# Mutating a nanobody against a NIPSNAP domain-containing protein

The target is a NIPSNAP domain-containing protein from Pseudonocardiaceae.

Target sequence: MSAEHPIVARMRLLRRMGFHQDCIYDECFATVTVYFWRVWRGVRDAVLAYSADECSAYRVWAEDFDERNPFVVDADLRLWGRVGDFLDVTAELLSLAHPRAPGHFPSGQPPAR

Starting nanobody, numbered sequentially rather than by an antibody scheme: QVQLVESGGGLVQAGGSLRLSCAASGSISNLHKMGWYRQAPGKQRDFLAVILGAGSANYADSVKGRFTISRDNAKNTAYLQMNSLKVEDTAVYYCAAELLSRRSPVYWGQGTQVTVSS

This is the structural model for those sequences.
């Protein structure tokens, strides 16, 4: 079996885990942001990959998400957020327990919702 | 409202070096992409380089190896180090920036002249 590039394997894993994949083109700087997102059990997970080395990701309640600007979510609304390389950021995102999972709470506190 | 102010342009002999600076101010909490363009008389603006918030950079083929973009996020300033300058590099150099937003406008500086003499 030939080895697959780890980034390609992770992109495929994200799609398998229910993420949609879009491309956001920036004609001024000739750059592409790969945008992965899903709504899963009331949360919105998002990854904005500006490059393999520079990504931002977050989790927010789906009802708090503002479609006008998916690039930035207010810190007060984020359940989780991280900036870093694509493999590390997406690995951490996929490892998060759901905030409504029995017996598991972000930051040691029960979800209010 | 983002304002960009370029500095560091001037007259330099071929083979010389210049360092351009672009200081950003205003509503810049989500400042993301900063980059450089240039425009010679009678030509379109040409992309030169872009740097992202965490330091990833891309260059136009025409300047790879001679130009280096960098940024200092504490000062909200981008730099373009230009080495081995050629007469063909003579142009007005523009800083450009975008916020981290789906629909950020492109903000432009007023430009700084670089003239390379032989």

Nothing here has been assayed: every structure and every effect on binding is a model's prediction.

## Step 1: Positions 30 and 52

Mutating the binder from N to L at position 30 and L to G at position 52 sharply reduces predicted binding. In the starting design, our first baseline, N30 in CDR1 rests on target V72, and L52 in CDR2 lies against target Y50 and E54. The variant cannot be placed reliably. Glycine removes the side chain that does the CDR2 packing, a plausible cause, though either mutation could be responsible.

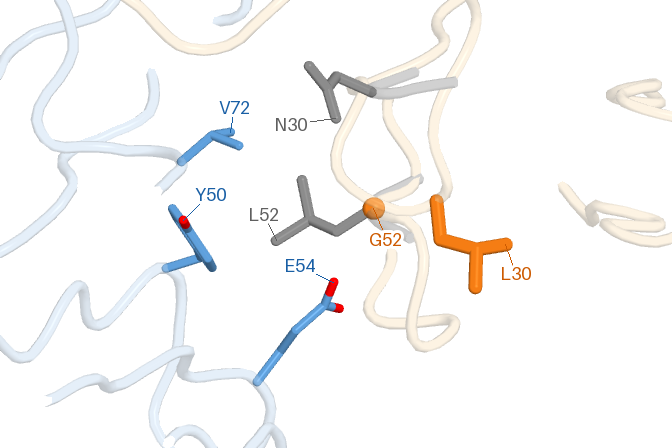
N to L at 30 and L to G at 52, overlaid on the baseline pose, with old side chains gray, new ones orange, and target Y50, E54 and V72 blue. Each close-up shows one of several predicted models, with close polar atoms joined by dashes; some don't hold up in repeat predictions, and the text doesn't count them.

## Step 2: Positions 55 and 56

With G to T at position 55 and S to R at position 56, the design ranks far worse. In the baseline's CDR2, G55 grazes target E54 and S56 hydrogen-bonds to target S51. The model finds no convincing complex for the variant, perhaps because this stretch of loop has little room for larger side chains.

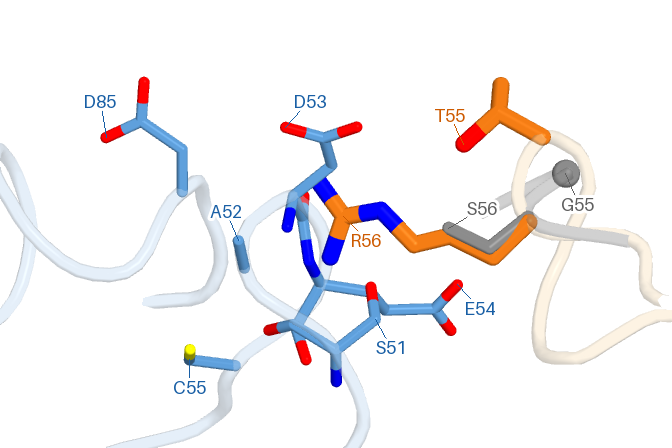
G to T at 55 and S to R at 56, laid onto the baseline pose near target S51, D53 and E54.

## Step 3: Positions 32 and 100

H to K at position 32 and L to Y at position 100 make the nanobody much less likely to bind, by the model. Both original residues lean on target Y50, and L100 in CDR3 also meets target F71 and V72. The variant's placement is uncertain. A charged amine or a phenolic hydroxyl may be hard to accommodate on this largely nonpolar patch.

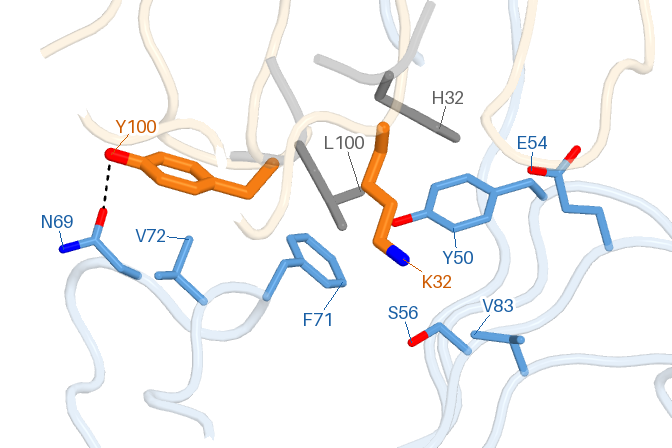
H to K at 32 and L to Y at 100, with target Y50, F71 and V72.

## Step 4: Positions 50 and 56

Computed binding goes down steeply with V to L at position 50 and S to R at position 56. Binder V50 is one of the residues surrounding target F29, and S56 bonds to target S51. No dependable pose emerges. Leucine might crowd the phenyl ring, but R56 also appears in step 2 and could explain the loss alone.

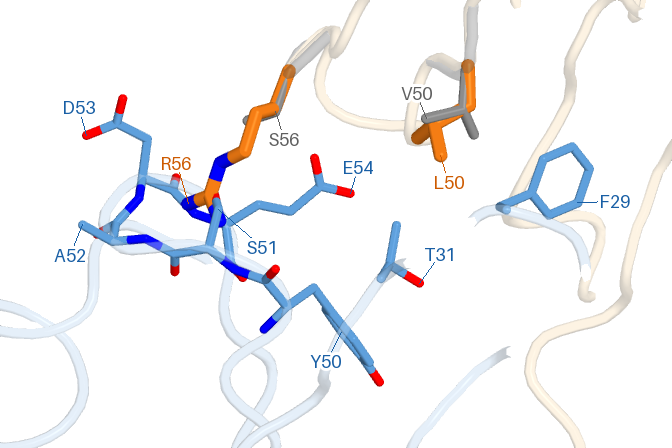
V to L at 50 and S to R at 56, superposed on the baseline pose beside target F29, T31 and S51.

## Step 5: Positions 30 and 32

N to R at position 30 with H to N at position 32 is predicted to impair binding severely. These CDR1 positions originally touch target V72 and Y50, respectively, and the new contacts cannot be read with confidence. Arginine brings charge toward a hydrophobic valine, while asparagine may be too short to replace histidine against the tyrosine ring.

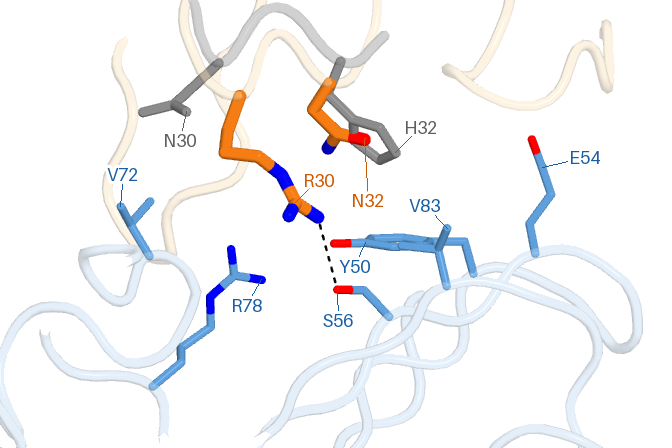
N to R at 30 and H to N at 32, with target Y50 and V72.

## Step 6: Positions 52 and 101

The variant carrying L to A at position 52 and S to Y at position 101 ranks far below the baseline. It has no well-defined binding mode. S101 in CDR3 only brushes target N69 and F71, where tyrosine would add considerable bulk. As in step 1, trimming L52 probably gives up useful packing against target Y50.

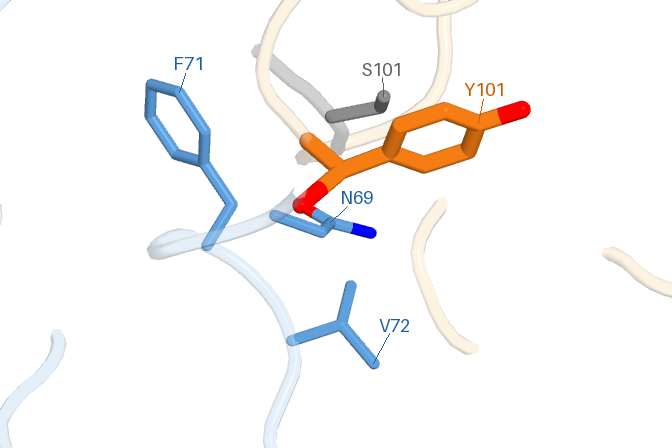
S to Y at 101, with target N69, F71 and V72.

## Step 7: Positions 30 and 97

Predicted binding is greatly reduced by N to F at position 30 and A to I at position 97. N30 sits against target V72, and A97 in CDR3 makes only glancing contact with target F29. Both partners are hydrophobic, yet the greasier variant has no credible pose, which suggests that shape matters here as well as polarity.

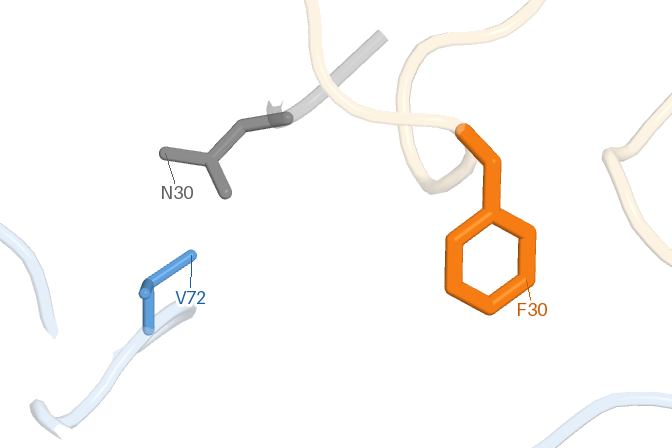
N to F at 30, overlaid on the baseline pose next to target V72.

## Step 8: Positions 98 and 101

E to R at position 98 and S to D at position 101 improve predicted binding, and this becomes the baseline. E98 holds a negative charge close to target D26. R98 instead forms a salt bridge with that aspartate and lies against it, while keeping contact with target F29.

D101 hydrogen-bonds to target N69, which serine hardly reaches, and binder V106 gains contact with target F29. Turning repulsion into attraction is the most obvious explanation, although neither mutation is tested alone.

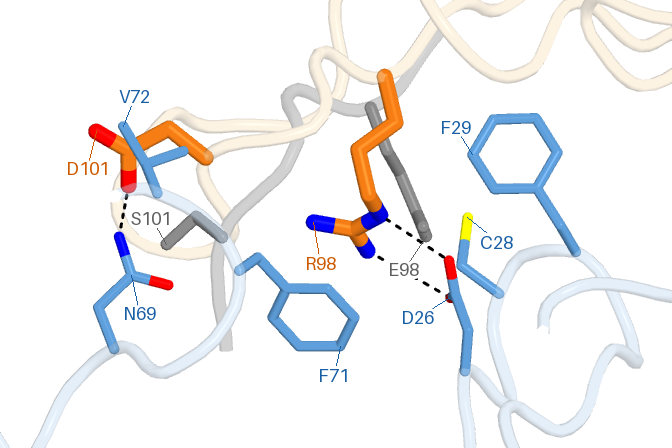
E to R at 98 and S to D at 101, with target D26, F29 and N69.

## Step 9: Positions 54 and 100

A to R at position 54 and L to F at position 100 leave predicted binding essentially unchanged, so the baseline stays. R54 keeps alanine's backbone hydrogen bond and packing with target E54, but forms no salt bridge. F100 retains the contact L100 now makes with target Y50 and adds target V72. Both sites seem to tolerate a larger residue.

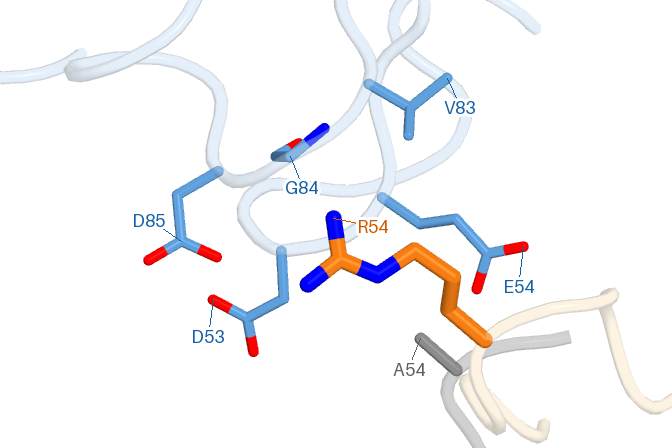
A to R at 54, with target D53, E54, V83 and D85.

## Step 10: Positions 35 and 52

After G to R at position 35 and L to M at position 52, computed binding falls a long way. G35 lies at the edge of contact with target F29, and L52 rests on target Y50. The model cannot settle on a complex. Arginine probably intrudes on the space around the phenyl ring, and flexible methionine may also fit less well than leucine.

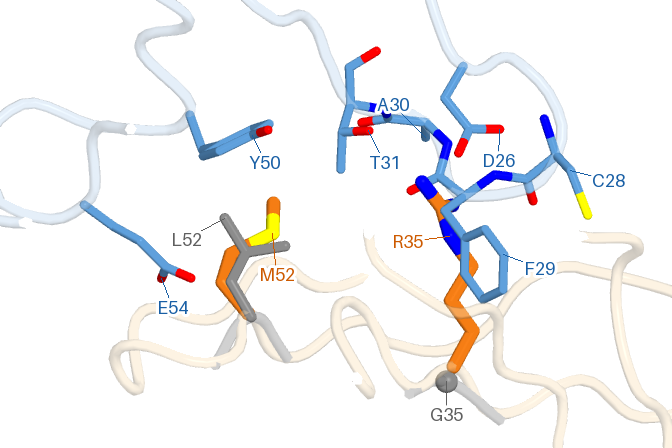
G to R at 35 and L to M at 52, laid onto the baseline pose with target F29 and Y50.

## Step 11: Positions 33 and 98

The model finds binding far less likely with K to N at position 33 and R to Q at position 98. Both basic residues form salt bridges with target D26 and flank target F29, and K33 also hydrogen-bonds to target T31. The variant's pose is unreliable. Shorter, neutral amides cannot pair with the aspartate's charge, which likely accounts for the loss.

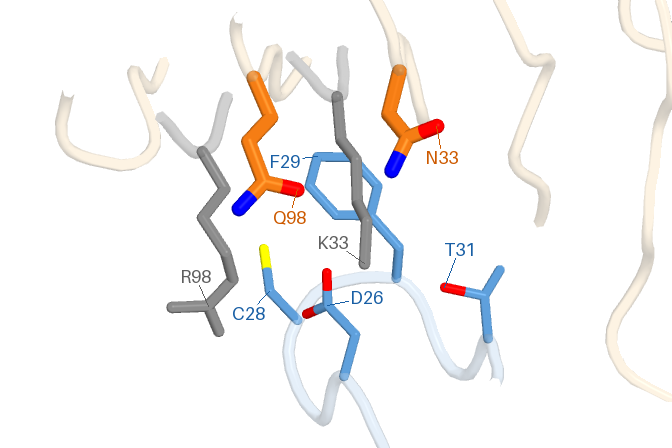
K to N at 33 and R to Q at 98, with target D26, F29 and T31.

## Step 12: Positions 56 and 101

S to G at position 56 together with D to F at position 101 ranks worse. S56 only skims target S51 in this baseline, and glycine keeps no lasting contact. F101 just reaches target N69, but its ring cannot make the aspartate's hydrogen bond. Losing these polar groups plausibly explains the decline.

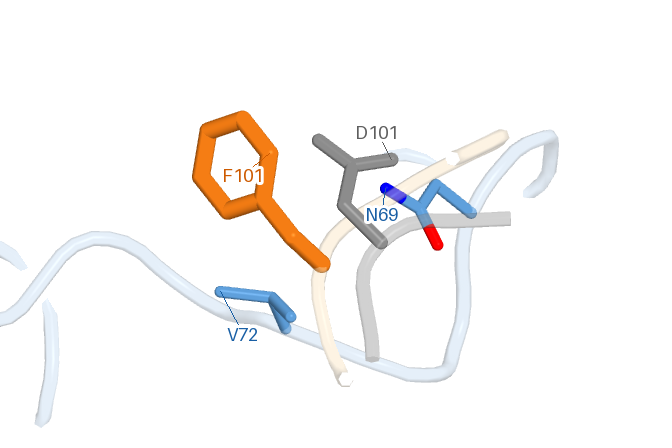
D to F at 101, with target N69 and V72.

## Step 13: Positions 32 and 104

Computed binding goes up with H to Q at position 32 and S to N at position 104, and both are carried forward. Q32 lies against target Y50 as histidine does, and neither residue at 104 in CDR3 touches the target consistently. The contacts do not explain the gain.

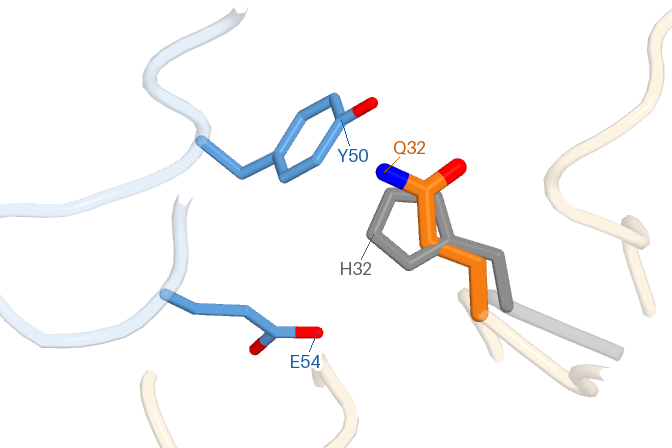
H to Q at 32, with target Y50 and E54.

## Step 14: Positions 101 and 102

D to P at position 101 and R to K at position 102 are predicted to impair binding heavily. In the baseline, D101 hydrogen-bonds to target N69 and touches target V72, while R102 lies on target F71. No trustworthy pose remains. Proline loses the carboxylate and may distort CDR3, and lysine lacks the flat guanidinium group that suits an aromatic neighbour.

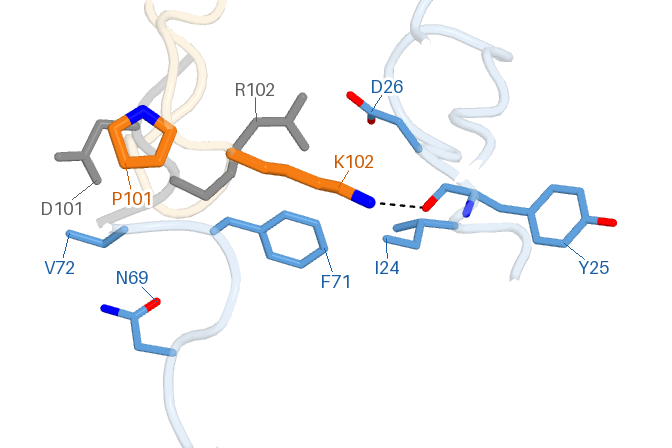
D to P at 101 and R to K at 102, with target N69, F71 and V72.

## Step 15: Positions 28 and 99

With I to T at position 28 and L to V at position 99, the design ranks better and becomes the baseline. Neither position holds a target contact before or after, but CDR3's interactions shift. Target N69 now hydrogen-bonds to the backbones of binder D101 and R102 and to N104, in place of the D101 side chain.

R98 loses its packing against target D26 but keeps the salt bridge, and L100 leaves target V72. The benefit looks indirect, perhaps arising from how the loops settle.

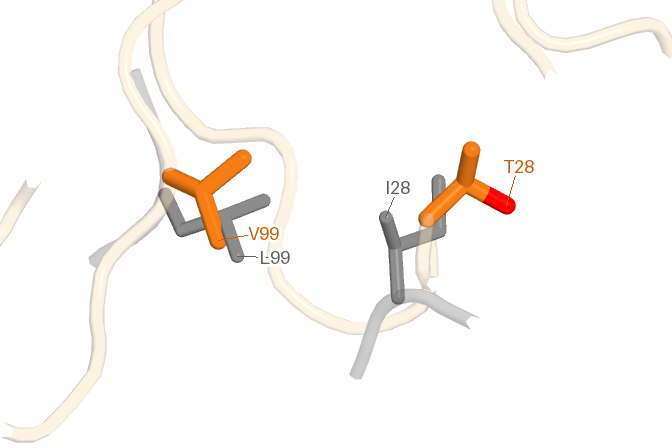
I to T at 28 and L to V at 99, with no target residue near enough to draw.

## Step 16: Positions 53 and 54

G to R at position 53 and A to F at position 54 make binding more likely, by the model, and both join the baseline. Each position keeps its backbone hydrogen bond to target E54. Binder F54 still lies against that glutamate and now extends to target V83. This added hydrophobic contact may help, as may a positive charge near target D53 and E54, although R53 shows no salt bridge.

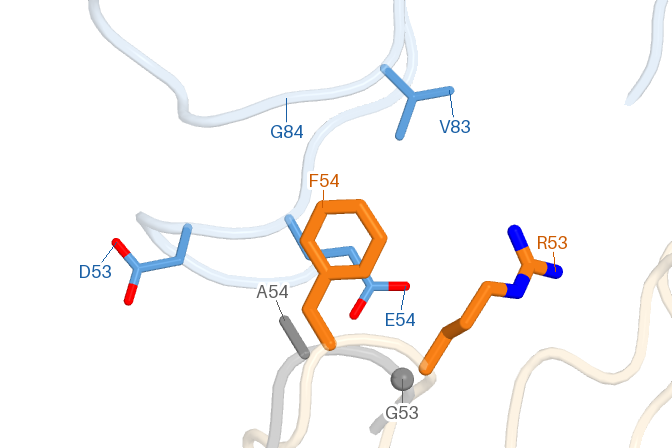
G to R at 53 and A to F at 54, with target D53, E54 and V83.

## Step 17: Positions 35 and 53

Combining G to R at position 35 with R to P at position 53 reduces predicted binding drastically. The nanobody can no longer be positioned with confidence. As in step 10, R35 may crowd target F29. Proline also lacks an amide hydrogen, so it could break the backbone bond between R53 and target E54.

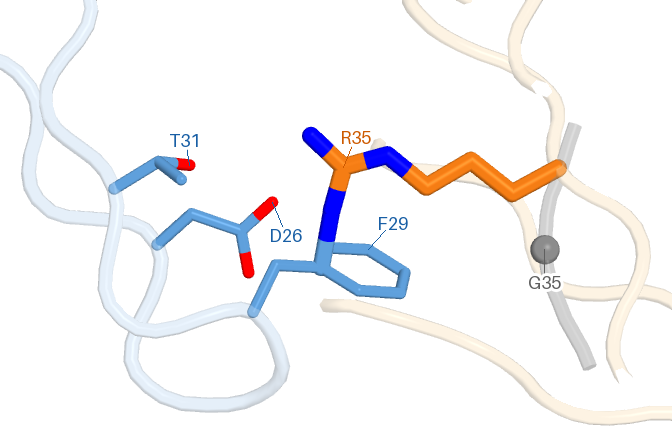
G to R at 35, with target D26, F29 and T31.

## Step 18: Positions 52 and 104

L to P at position 52 and N to D at position 104 give a design that ranks much worse. L52 supplies packing against target Y50, and N104 a hydrogen bond to target N69. The variant's own contacts are too uncertain to interpret. Proline could bend CDR2 as well as shorten the side chain, while aspartate gives up asparagine's hydrogen-bond donor.

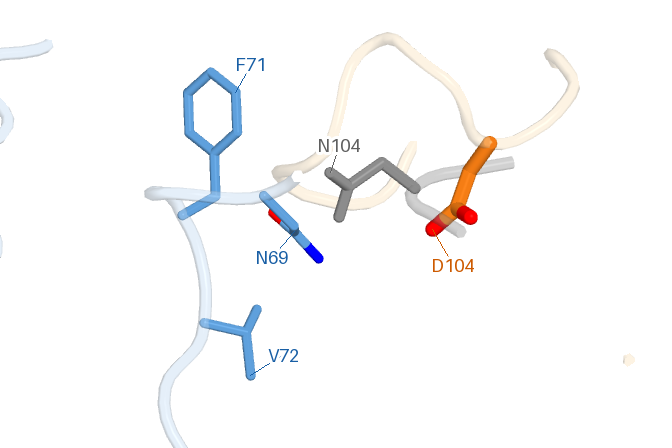
N to D at 104, superposed on the baseline pose near target N69, F71 and V72.

## Step 19: Positions 53 and 56

Computed binding drops sharply with R to D at position 53 and S to T at position 56. D53 loses the backbone bond to target E54 and finds no stable replacement. T56 grazes target E54, whereas serine grazes target S51. Binder F54 also loses its backbone bond, and Q32 comes off target Y50. Repulsion between the new aspartate and the target's acidic D53 and E54 is a reasonable inference, though threonine may contribute.

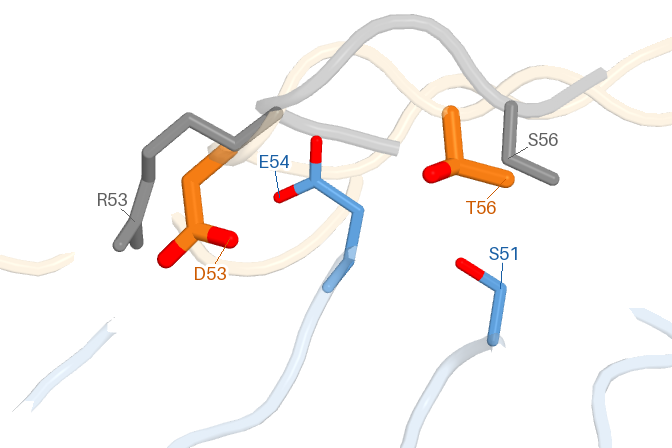
R to D at 53 and S to T at 56, with target S51 and E54.

## The final design

The best design is the baseline from step 16, which ranks far better than the start and has a confidently predicted interface. Its new residues are T28, Q32, R53, F54, R98, V99, D101 and N104.

Final sequence: QVQLVESGGGLVQAGGSLRLSCAASGSTSNLQKMGWYRQAPGKQRDFLAVILRFGSANYADSVKGRFTISRDNAKNTAYLQMNSLKVEDTAVYYCAARVLDRRNPVYWGQGTQVTVSS

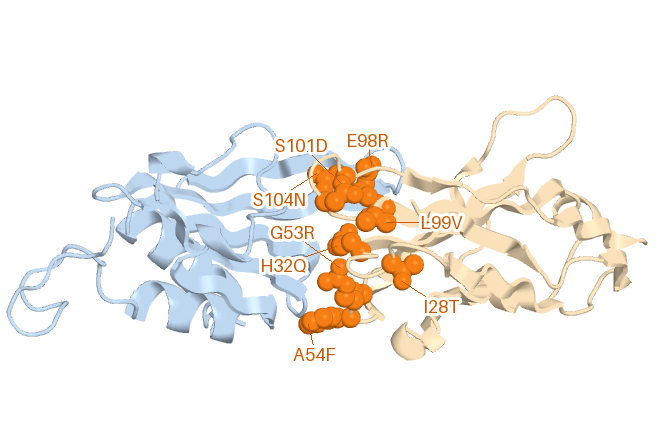
The final complex, with the target pale blue, the binder pale orange and the side chains that differ from the start as orange spheres.

## What the predictions favor

Every mutation is tried with a partner, so preferences at single positions are inferences.

The predictions favor a close nonpolar fit around target F29, lined by binder F47, V50, A96 and V106 and the long side chains of K33 and R98. Those two should be basic to pair with target D26. Nearby, K33 hydrogen-bonds to target T31, and framework Y37 to the backbone of target C28.

Target Y50 is best served by leucine at binder position 52 and glutamine at 32. Target E54 wants hydrogen bonds from the binder's backbone at 53 and 54, where the favored pair is arginine and a phenylalanine that reaches target V83. In CDR3, the model prefers a hydrophobic residue at 100, near target F71, and a loop that offers target N69 the backbone of 101 and 102 along with N104. Threonine at 28 and valine at 99 may support that shape from outside the interface.

The changes to avoid are acidic residues at binder positions 53 and 98, neutralizing 33 and 98 together, arginine at 35, aromatic rings at 101, and proline at 52, 53 or 101. Every variant that replaces N30, L52 or S56 also ranks worse, so the predictions favor keeping them.